# Tuning a minibinder against a SET domain-containing protein

The target is a SET domain-containing protein: MKIKQKILQNLKNTYCKLKPSKIEGVGVYAVREIPKGKDPFFGIKNNKWHKFEIKEFKKTDKEILKLIDDFFVIEKDGSVYIPETGLNGIDISFFVNNSKKPNLKIIGDGKNEALVFKTLRKIKKGEELTVSYSTYDEKYK

The starting minibinder: GAEETKARLDAILEEAEAILAELPSGSESYQKILELVRDGRRELPGYVEMEPDQQHSFAMAVKLALVAAPVLREADQQ

A model of the two together, with the target as the first chain:
């Protein structure tokens, strides 16, 4: 497949945009209907995620630790998944807000794969996408 | 080229900074956008020497800050 044809096909996987959130600040919103079980951010390439334990950051700059805490999910067991591109590999999915009644979940089941998203139900156009941070991020418990 | 793109990214960071300067701090979204801008400023001098995939990822993160900052300003006004 030619690169331009692949790009055109990947553009068809666009489901989201940023908008003012009713929850807090900036939120991620569906620009069209999203089927149940879909990753609305599918097509983010070259972004392999690796599991780290918090103790591996003991020599890491405090300002970088703040960035990790702000952008990535610290799992219940104290682990965190970080993409190979580091902090420069973030995208609009990092603005997904927390909710106690989420419509999206983060899949981090330890198959040596990066954290991905999956819709818990069909999402209507104009709905805000939310996850539960308390399942995956200790600072929200 | 890479030098021209670096200059464009510099201008993007300046615009995002100007928007953030108008806003009160305190929201999680503000902090995320501020960190993108600060990281962008720190890494921009080395942009031309980055590997192509890193250049792309860096440029996208900088552009994300510029896309998100006006949205945050709109949210703050509501």
């Amino acid at each position: 497949m030619k690169i331009k044809q692949k790009i055109l096909q990947n553009l068809k996987n666009t489901y989201c945009k940023l908008k003012p959130s009713k929850i807090e600040g900036v939120g991620v919103y569906a620009v069209r209907e999203i089927p149940k079980g879909k990753d609305p951010f599918f097509g983010i390439k070259n972004n392999k995620w690796h599991k780290f334990e918090i103790k591996e950051f003991k020599k890491t700059d405090k300002e970088i630790l703040k960035l990790i805490d702000d952008f990535f999910v610290i799992e219940k067991d104290g682990s965190v998944y970080i993409p190979e591109t580091g902090l420069n590999g973030i995208d609009i999915s990092f603005f997904v807000n927390n909710s106690k009644k989420p419509n999206l979940k983060i899949i981090g089941d330890g198959k040596n794969e990066a954290l991905v998203f999956k819709t818990l139900r069909k999402i209507k156009k104009g709905e805000e996408l939310t996850v539960s941070y308390s399942t995956y991020d200790e600072k929200y418990k | 080229g890479a030098e021209e793109t670096k200059a464009r990214l510099d201008a993007i960071l300046e615009e995002a900074e100007a928007i953030l300067a108008e806003l009160p701090s305190g929201s999680e979204s503000y902090q995320k956008i501020l960190e993108l801008v600060r990281d962008g400023r720190r890494e921009l001098p080395g942009y031309v020497e980055m590997e192509p995939d890193q250049q792309h990822s860096f440029a996208m993160a900088v552009k994300l800050a510029l896309v998100a900052a006006p949205v945050l300003r709109e949210a703050d006004q509501q």

All structures and effects here come from a predictive model rather than measurement, so real binding may differ.

## Helices 2 and 3 against the target

The first candidate is E28K/S57A/A61N. Binder Glu28 makes a backbone hydrogen bond to the like-charged target Glu24, while Ser57 and Ala61 graze target Asn88. It ranks better and becomes the running best. Lys28 keeps the bond, Ala57 and Asn61 rest on Asn88, and Asn61 bonds to target Leu87's backbone. Relieved repulsion or the added contacts could be responsible.

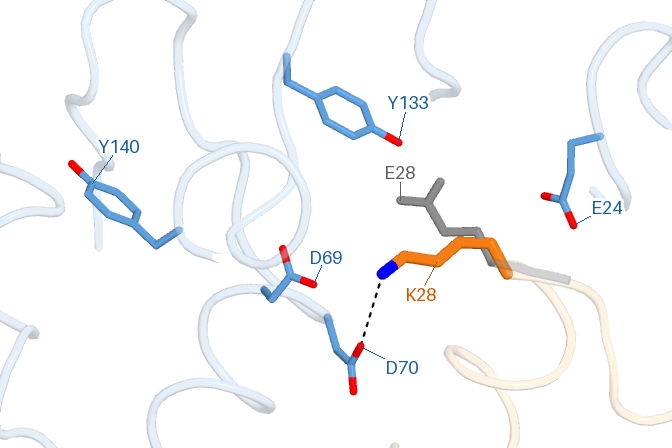
E28K near target Glu24 and Tyr133, with the old side chain gray, the new one orange and target residues blue. Here and below, any dashes link polar atoms that lie close in one sampled model; the text counts only contacts that most of the models share.

K32R replaces a lysine that bonds to target Phe94's backbone and lies against Phe94 and Phe95. Predicted affinity decreases. Arg32 adds hydrogen bonds to target Val96 and Tyr133, but binder Leu36 loses target Phe94 and binder Val71 loses target Leu18. Accommodating the larger group may cost packing elsewhere.

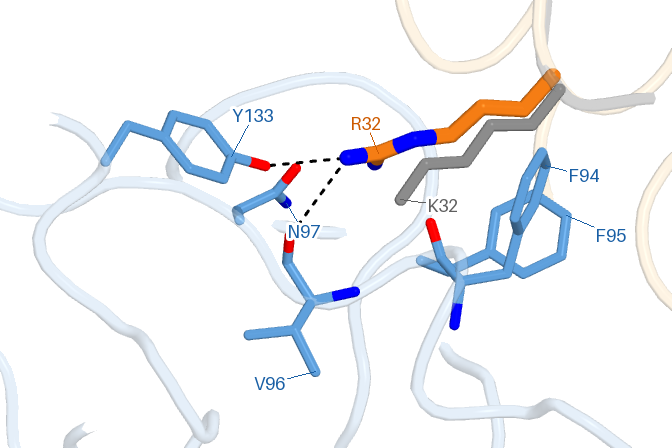
K32R near target Phe94, Val96 and Tyr133, with the old binder overlaid on the new pose.

E35S/L72D/E74W changes Glu35, beside target Asp70 and Phe71; Leu72, on target Gly25 and Val26; and Glu74, on target Pro20. By the model, this candidate is far less likely to bind, and it has no reliable placement. Putting a charge on Leu72's nonpolar patch is one plausible cause.

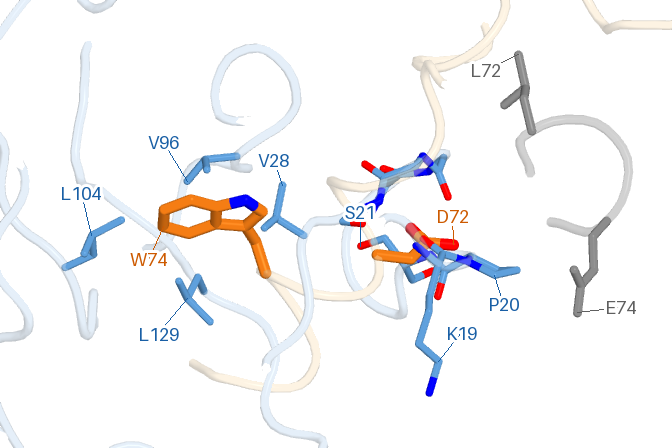
E74W and L72D overlaid on the earlier pose, near target Pro20, Gly25 and Val26.

In L64I/A68I/V71M, the original Leu64 and Ala68 both touch target Phe95, and Val71 sits among target Leu18, Lys19, Pro20 and Val26. It ranks far worse, with no dependable pose. All three replacements are hydrophobic, so shape is the likelier problem.

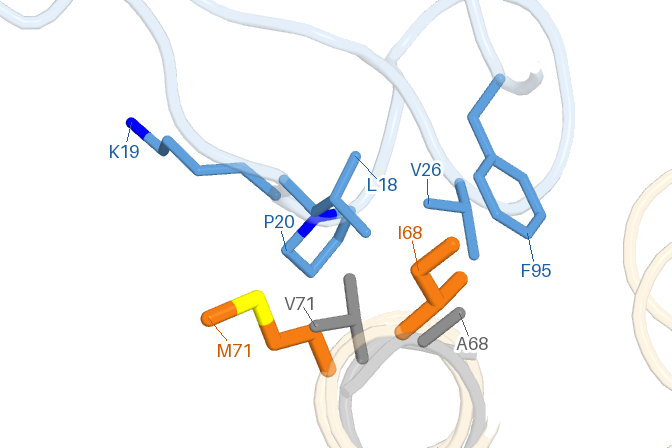
V71M and A68I overlaid on the earlier pose, near target Leu18, Val26 and Phe95.

Next is S29T/A57E/N61M. Ser29 hydrogen-bonds to target Glu24 and the Val26 backbone, while Ala57 and Asn61 meet target Asn88. The predicted effect is strongly negative, and the model cannot settle on a placement. Crowding at position 29 or losing Asn61's hydrogen bond might contribute.

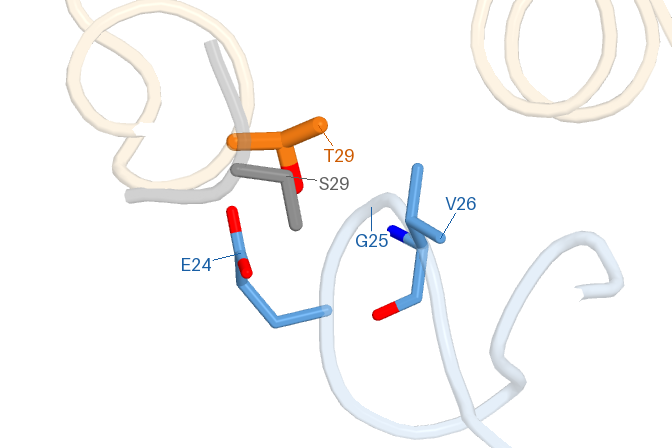
S29T overlaid on the earlier pose, near target Glu24, Gly25 and Val26.

A68I/L72F/E74N alters the residues touching target Phe95, Gly25–Val26 and Pro20, respectively. The modelled interaction gets much weaker, leaving no trustworthy contacts to read. Both candidates containing Ile68 fare badly, which suggests limited room there without proving it.

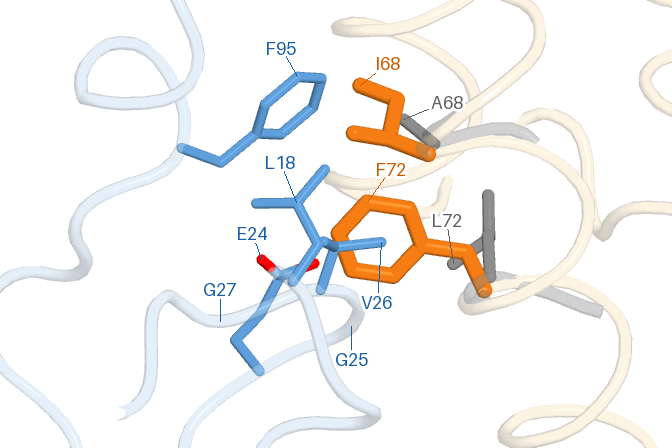
L72F and A68I overlaid on the earlier pose, near target Gly25, Val26 and Phe95.

S27R changes a loop serine that only brushes target Glu24. Predicted affinity drops sharply, and the pose becomes uncertain. That slight contact doesn't explain the result, but a nearby acid evidently doesn't guarantee that arginine will help.

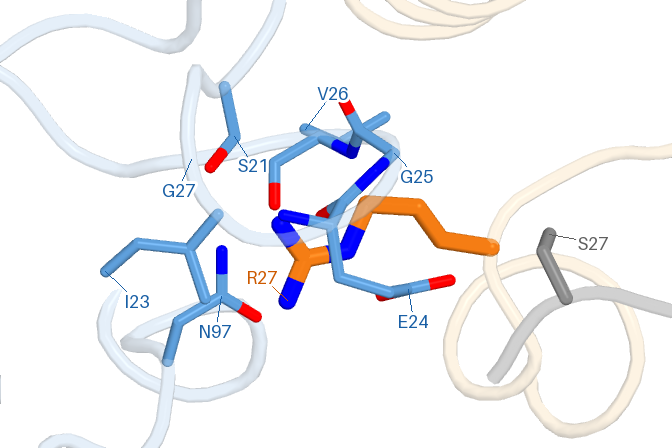
S27R overlaid on the earlier pose, near target Ile23, Glu24 and Gly25.

## Around target Phe71, Glu24 and Pro20

D39K/M60S replaces Asp39, which skims target Leu87, and Met60, which has no consistent partner. This candidate ranks far better and is the new running best. Lys39 makes no lasting contact, but Ser60 bonds to target Phe71's backbone. Binder Glu4 and Arg8 gain salt bridges to target Lys76 and Glu75, respectively, and binder Asp53 bonds to target Trp49's backbone. The smaller serine may let the binder settle closer, though neither change is tested alone.

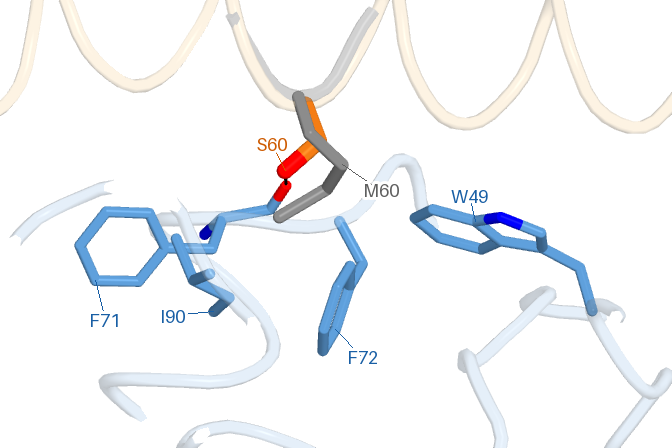
M60S near target Trp49, Phe71 and Phe72, with the old binder overlaid on the new pose.

K28R swaps the lysine whose backbone bonds to target Glu24. Predicted affinity is about the same, so Lys28 stays. Arg28 keeps the bond and reaches target Tyr133, a contact that apparently adds little.

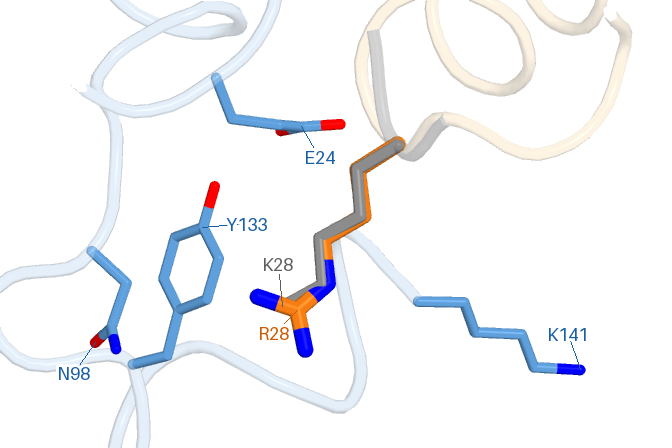
K28R near target Glu24 and Tyr133.

P70K replaces a helix 3 proline with no persistent target contact. The predicted effect is positive, and the change joins the running best. Lys70 has no steady partner either, and binder Thr5 loses a hydrogen bond to target Glu75, so contacts don't explain the gain. Proline interrupts helical hydrogen bonding, and removing it may steady the helix.

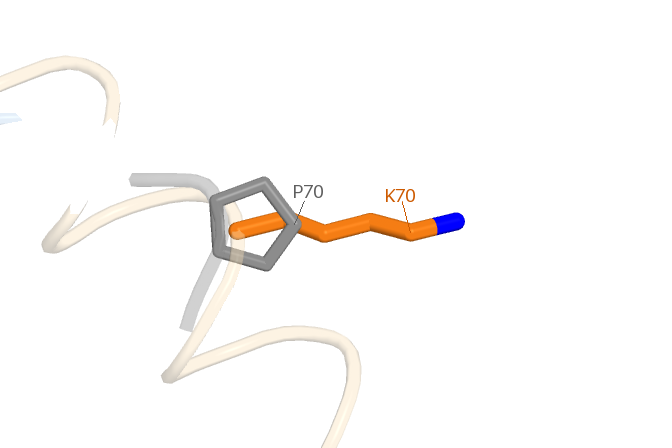
P70K, with no target residue close enough to draw.

H56I/E74F/A75M changes His56, which lies against target Trp49 and Tyr81, along with Glu74 and Ala75, both on target Pro20. The model finds binding far less likely and offers no reliable pose. Two bulky hydrophobic groups may fit poorly around Pro20, and losing the histidine could also matter.

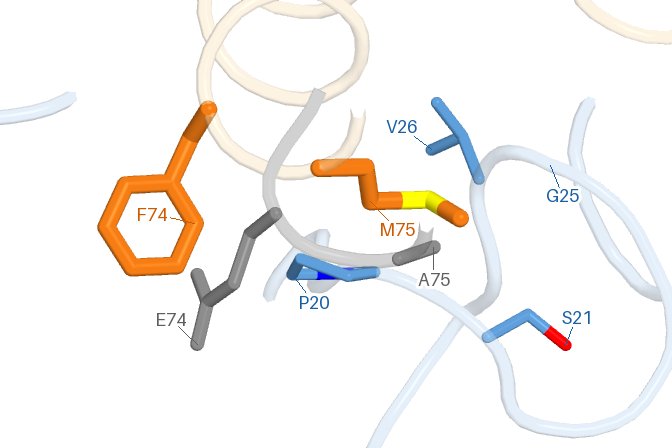
A75M and E74F near target Pro20, Ser21 and Gly25.

## From target Phe95 to the Glu24 loop and Trp49

L36G removes a side chain resting on target Phe94 and Phe95. The ranking hardly moves, and the running best keeps Leu36. Gly36 makes no stable contact, so this packing seems dispensable, perhaps because binder Lys32 and Ile33 cover the same patch.

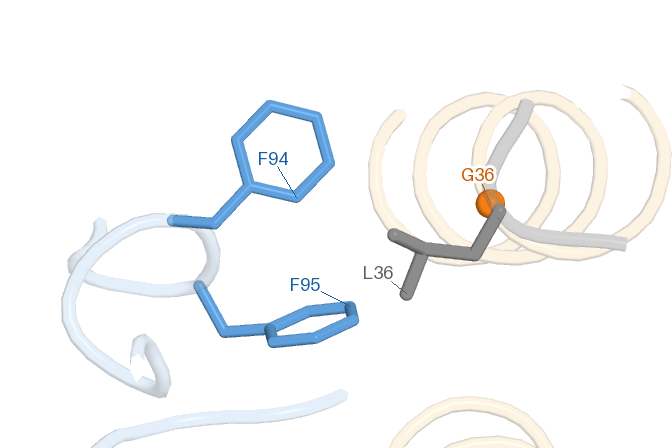
L36G near target Phe94 and Phe95.

S27A/K28L replaces the serine that grazes target Glu24 and the lysine backbone-bonded to it. Predicted affinity decreases greatly. Both contacts survive, while distant binder Arg8 loses its bond to target Ile74's backbone. The local contacts offer no explanation, although Ser27 may help shape the turn into helix 2.

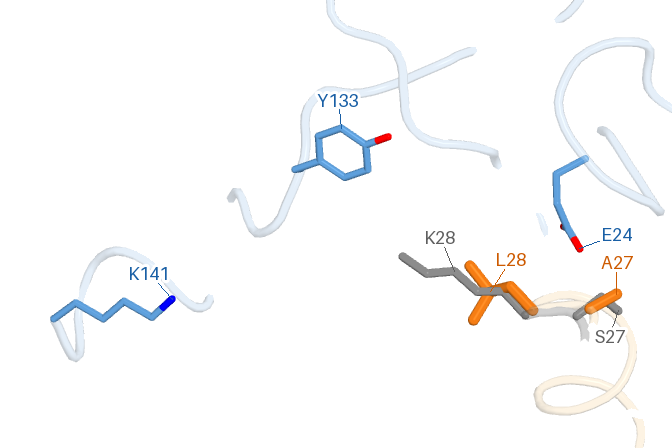
K28L and S27A near target Glu24 and Tyr133.

K28I/H56Q changes Lys28, at target Glu24, and His56, on target Trp49 and Tyr81. It ranks worse, though both new residues keep those partners. Glutamine may match the aromatic rings less well than histidine does, or the branched isoleucine may suit helix 2 poorly.

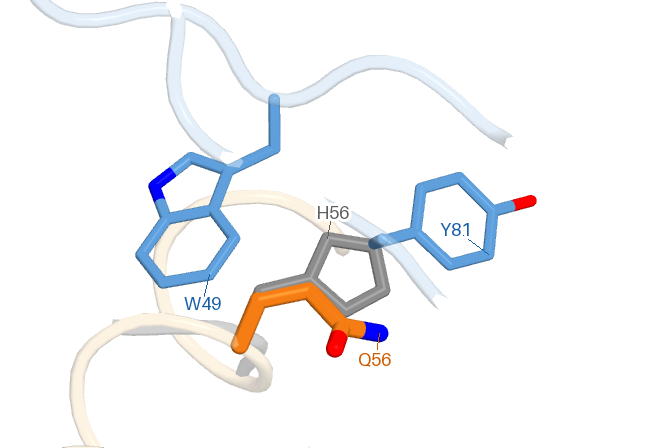
H56Q near target Trp49 and Tyr81.

K28D puts an acid where Lys28 makes its backbone bond to target Glu24. The predicted effect is roughly neutral, and lysine is retained. Asp28 preserves the bond despite the neighboring like charge. Charge here therefore seems minor, which weakens repulsion as the explanation for the first candidate.

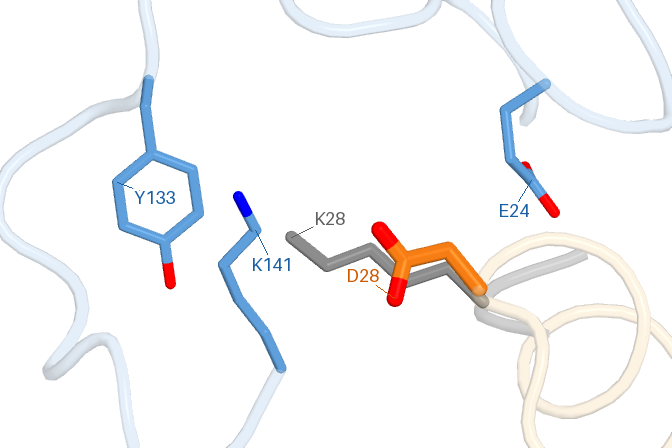
K28D near target Glu24, Tyr133 and Lys141.

## The two ends of helix 3

L72F/A75K enlarges Leu72, on target Gly25 and Val26, and Ala75, on target Pro20 and Gly25. The modelled interaction is about as strong as before, and neither change is kept. Both residues hold their contacts, and Lys75 adds a bond to target Ser21's backbone. With Phe72 tolerated here, A68I or E74N looks more suspect in the earlier A68I/L72F/E74N.

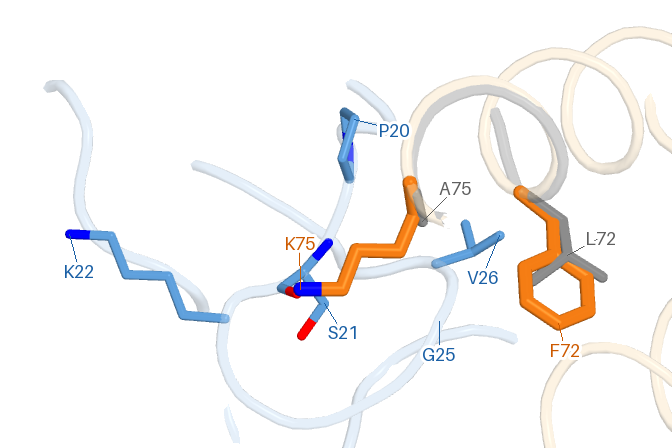
A75K and L72F near target Pro20, Ser21 and Val26.

S27Y/H56I replaces Ser27, lightly touching target Glu24, and His56, against target Trp49 and Tyr81. The modelled interaction gets weaker. Tyr27 lies on target Glu24 and Gly25, and Ile56 still meets both rings, but binder Ser60 loses its bond to target Phe71. Either change might shift the binder enough to break it.

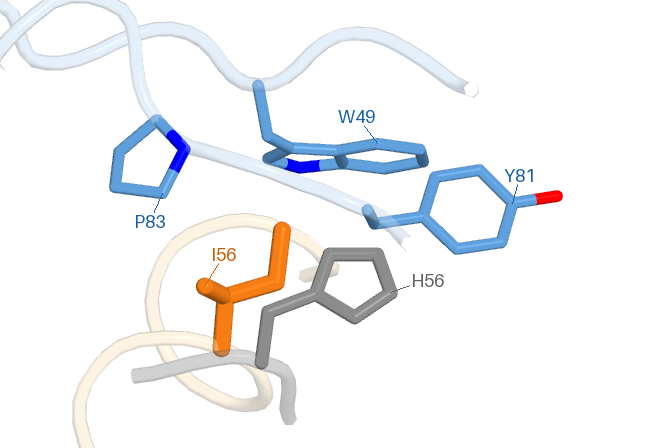
H56I near target Trp49, Tyr81 and Pro83.

E74M/Q78F exchanges two polar residues, both touching target Pro20, for hydrophobic ones. It ranks far worse and cannot be placed with confidence. This edge may prefer side chains that can touch the proline while keeping a polar tip in water.

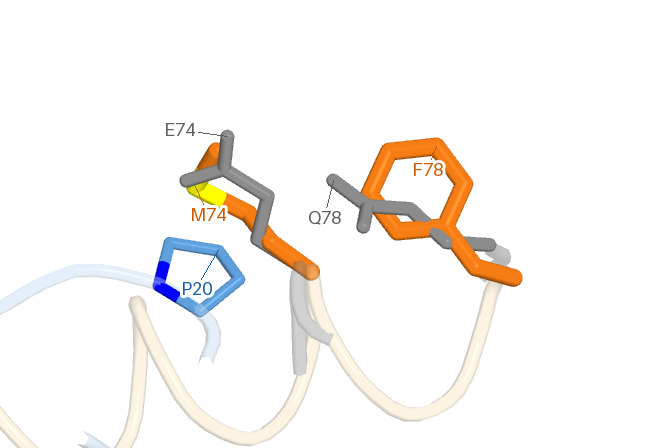
E74M and Q78F overlaid on the earlier pose, near target Pro20.

## The whole interface

The best design overall carries E28K/D39K/S57A/M60S/A61N/P70K and ranks far better than the start, with a confidently predicted interface.

Its sequence: GAEETKARLDAILEEAEAILAELPSGSKSYQKILELVRKGRRELPGYVEMEPDQQHAFASNVKLALVAAKVLREADQQ

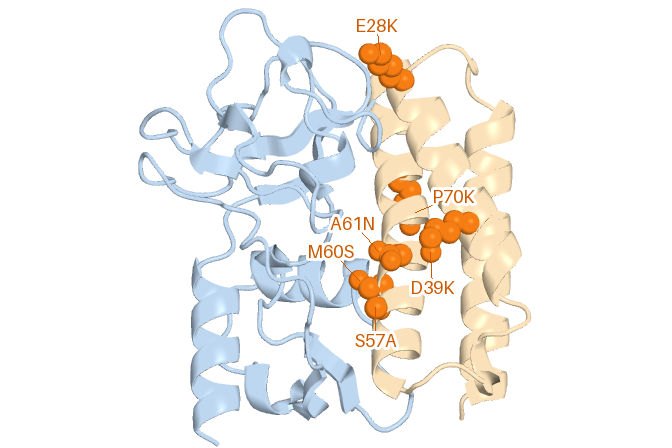
The final complex, with the target pale blue, the binder pale orange and side chains that differ from the start as orange spheres.

The predictions favor a closely fitted nonpolar face. Binder Ile33, Leu64 and Ala68 cover target Phe95, binder Leu64 and Val67 meet target Phe71, and binder Val71 and Leu72 lie on the target's Pro20 and Val26 patch. Position 72 tolerates phenylalanine alongside Lys75, and position 36 can lose its side chain.

Around that face, they favor polar groups that bond to the target's backbone: small serines at binder positions 29 and 60, lysine at 63, and lysine over arginine at 32. Binder Arg8 pairs with target Glu75, and binder His56 appears suited to target Trp49 and Tyr81. Position 28 bonds through its own backbone and accepts either charge, while position 70 does better with lysine than proline.

By the model, the changes to avoid are arginine at 27 and, more tentatively because they come only in combinations, other replacements of Ser27, hydrophobic residues at 28, replacing His56 or Glu74, extra bulk at 68 and an acid at 72.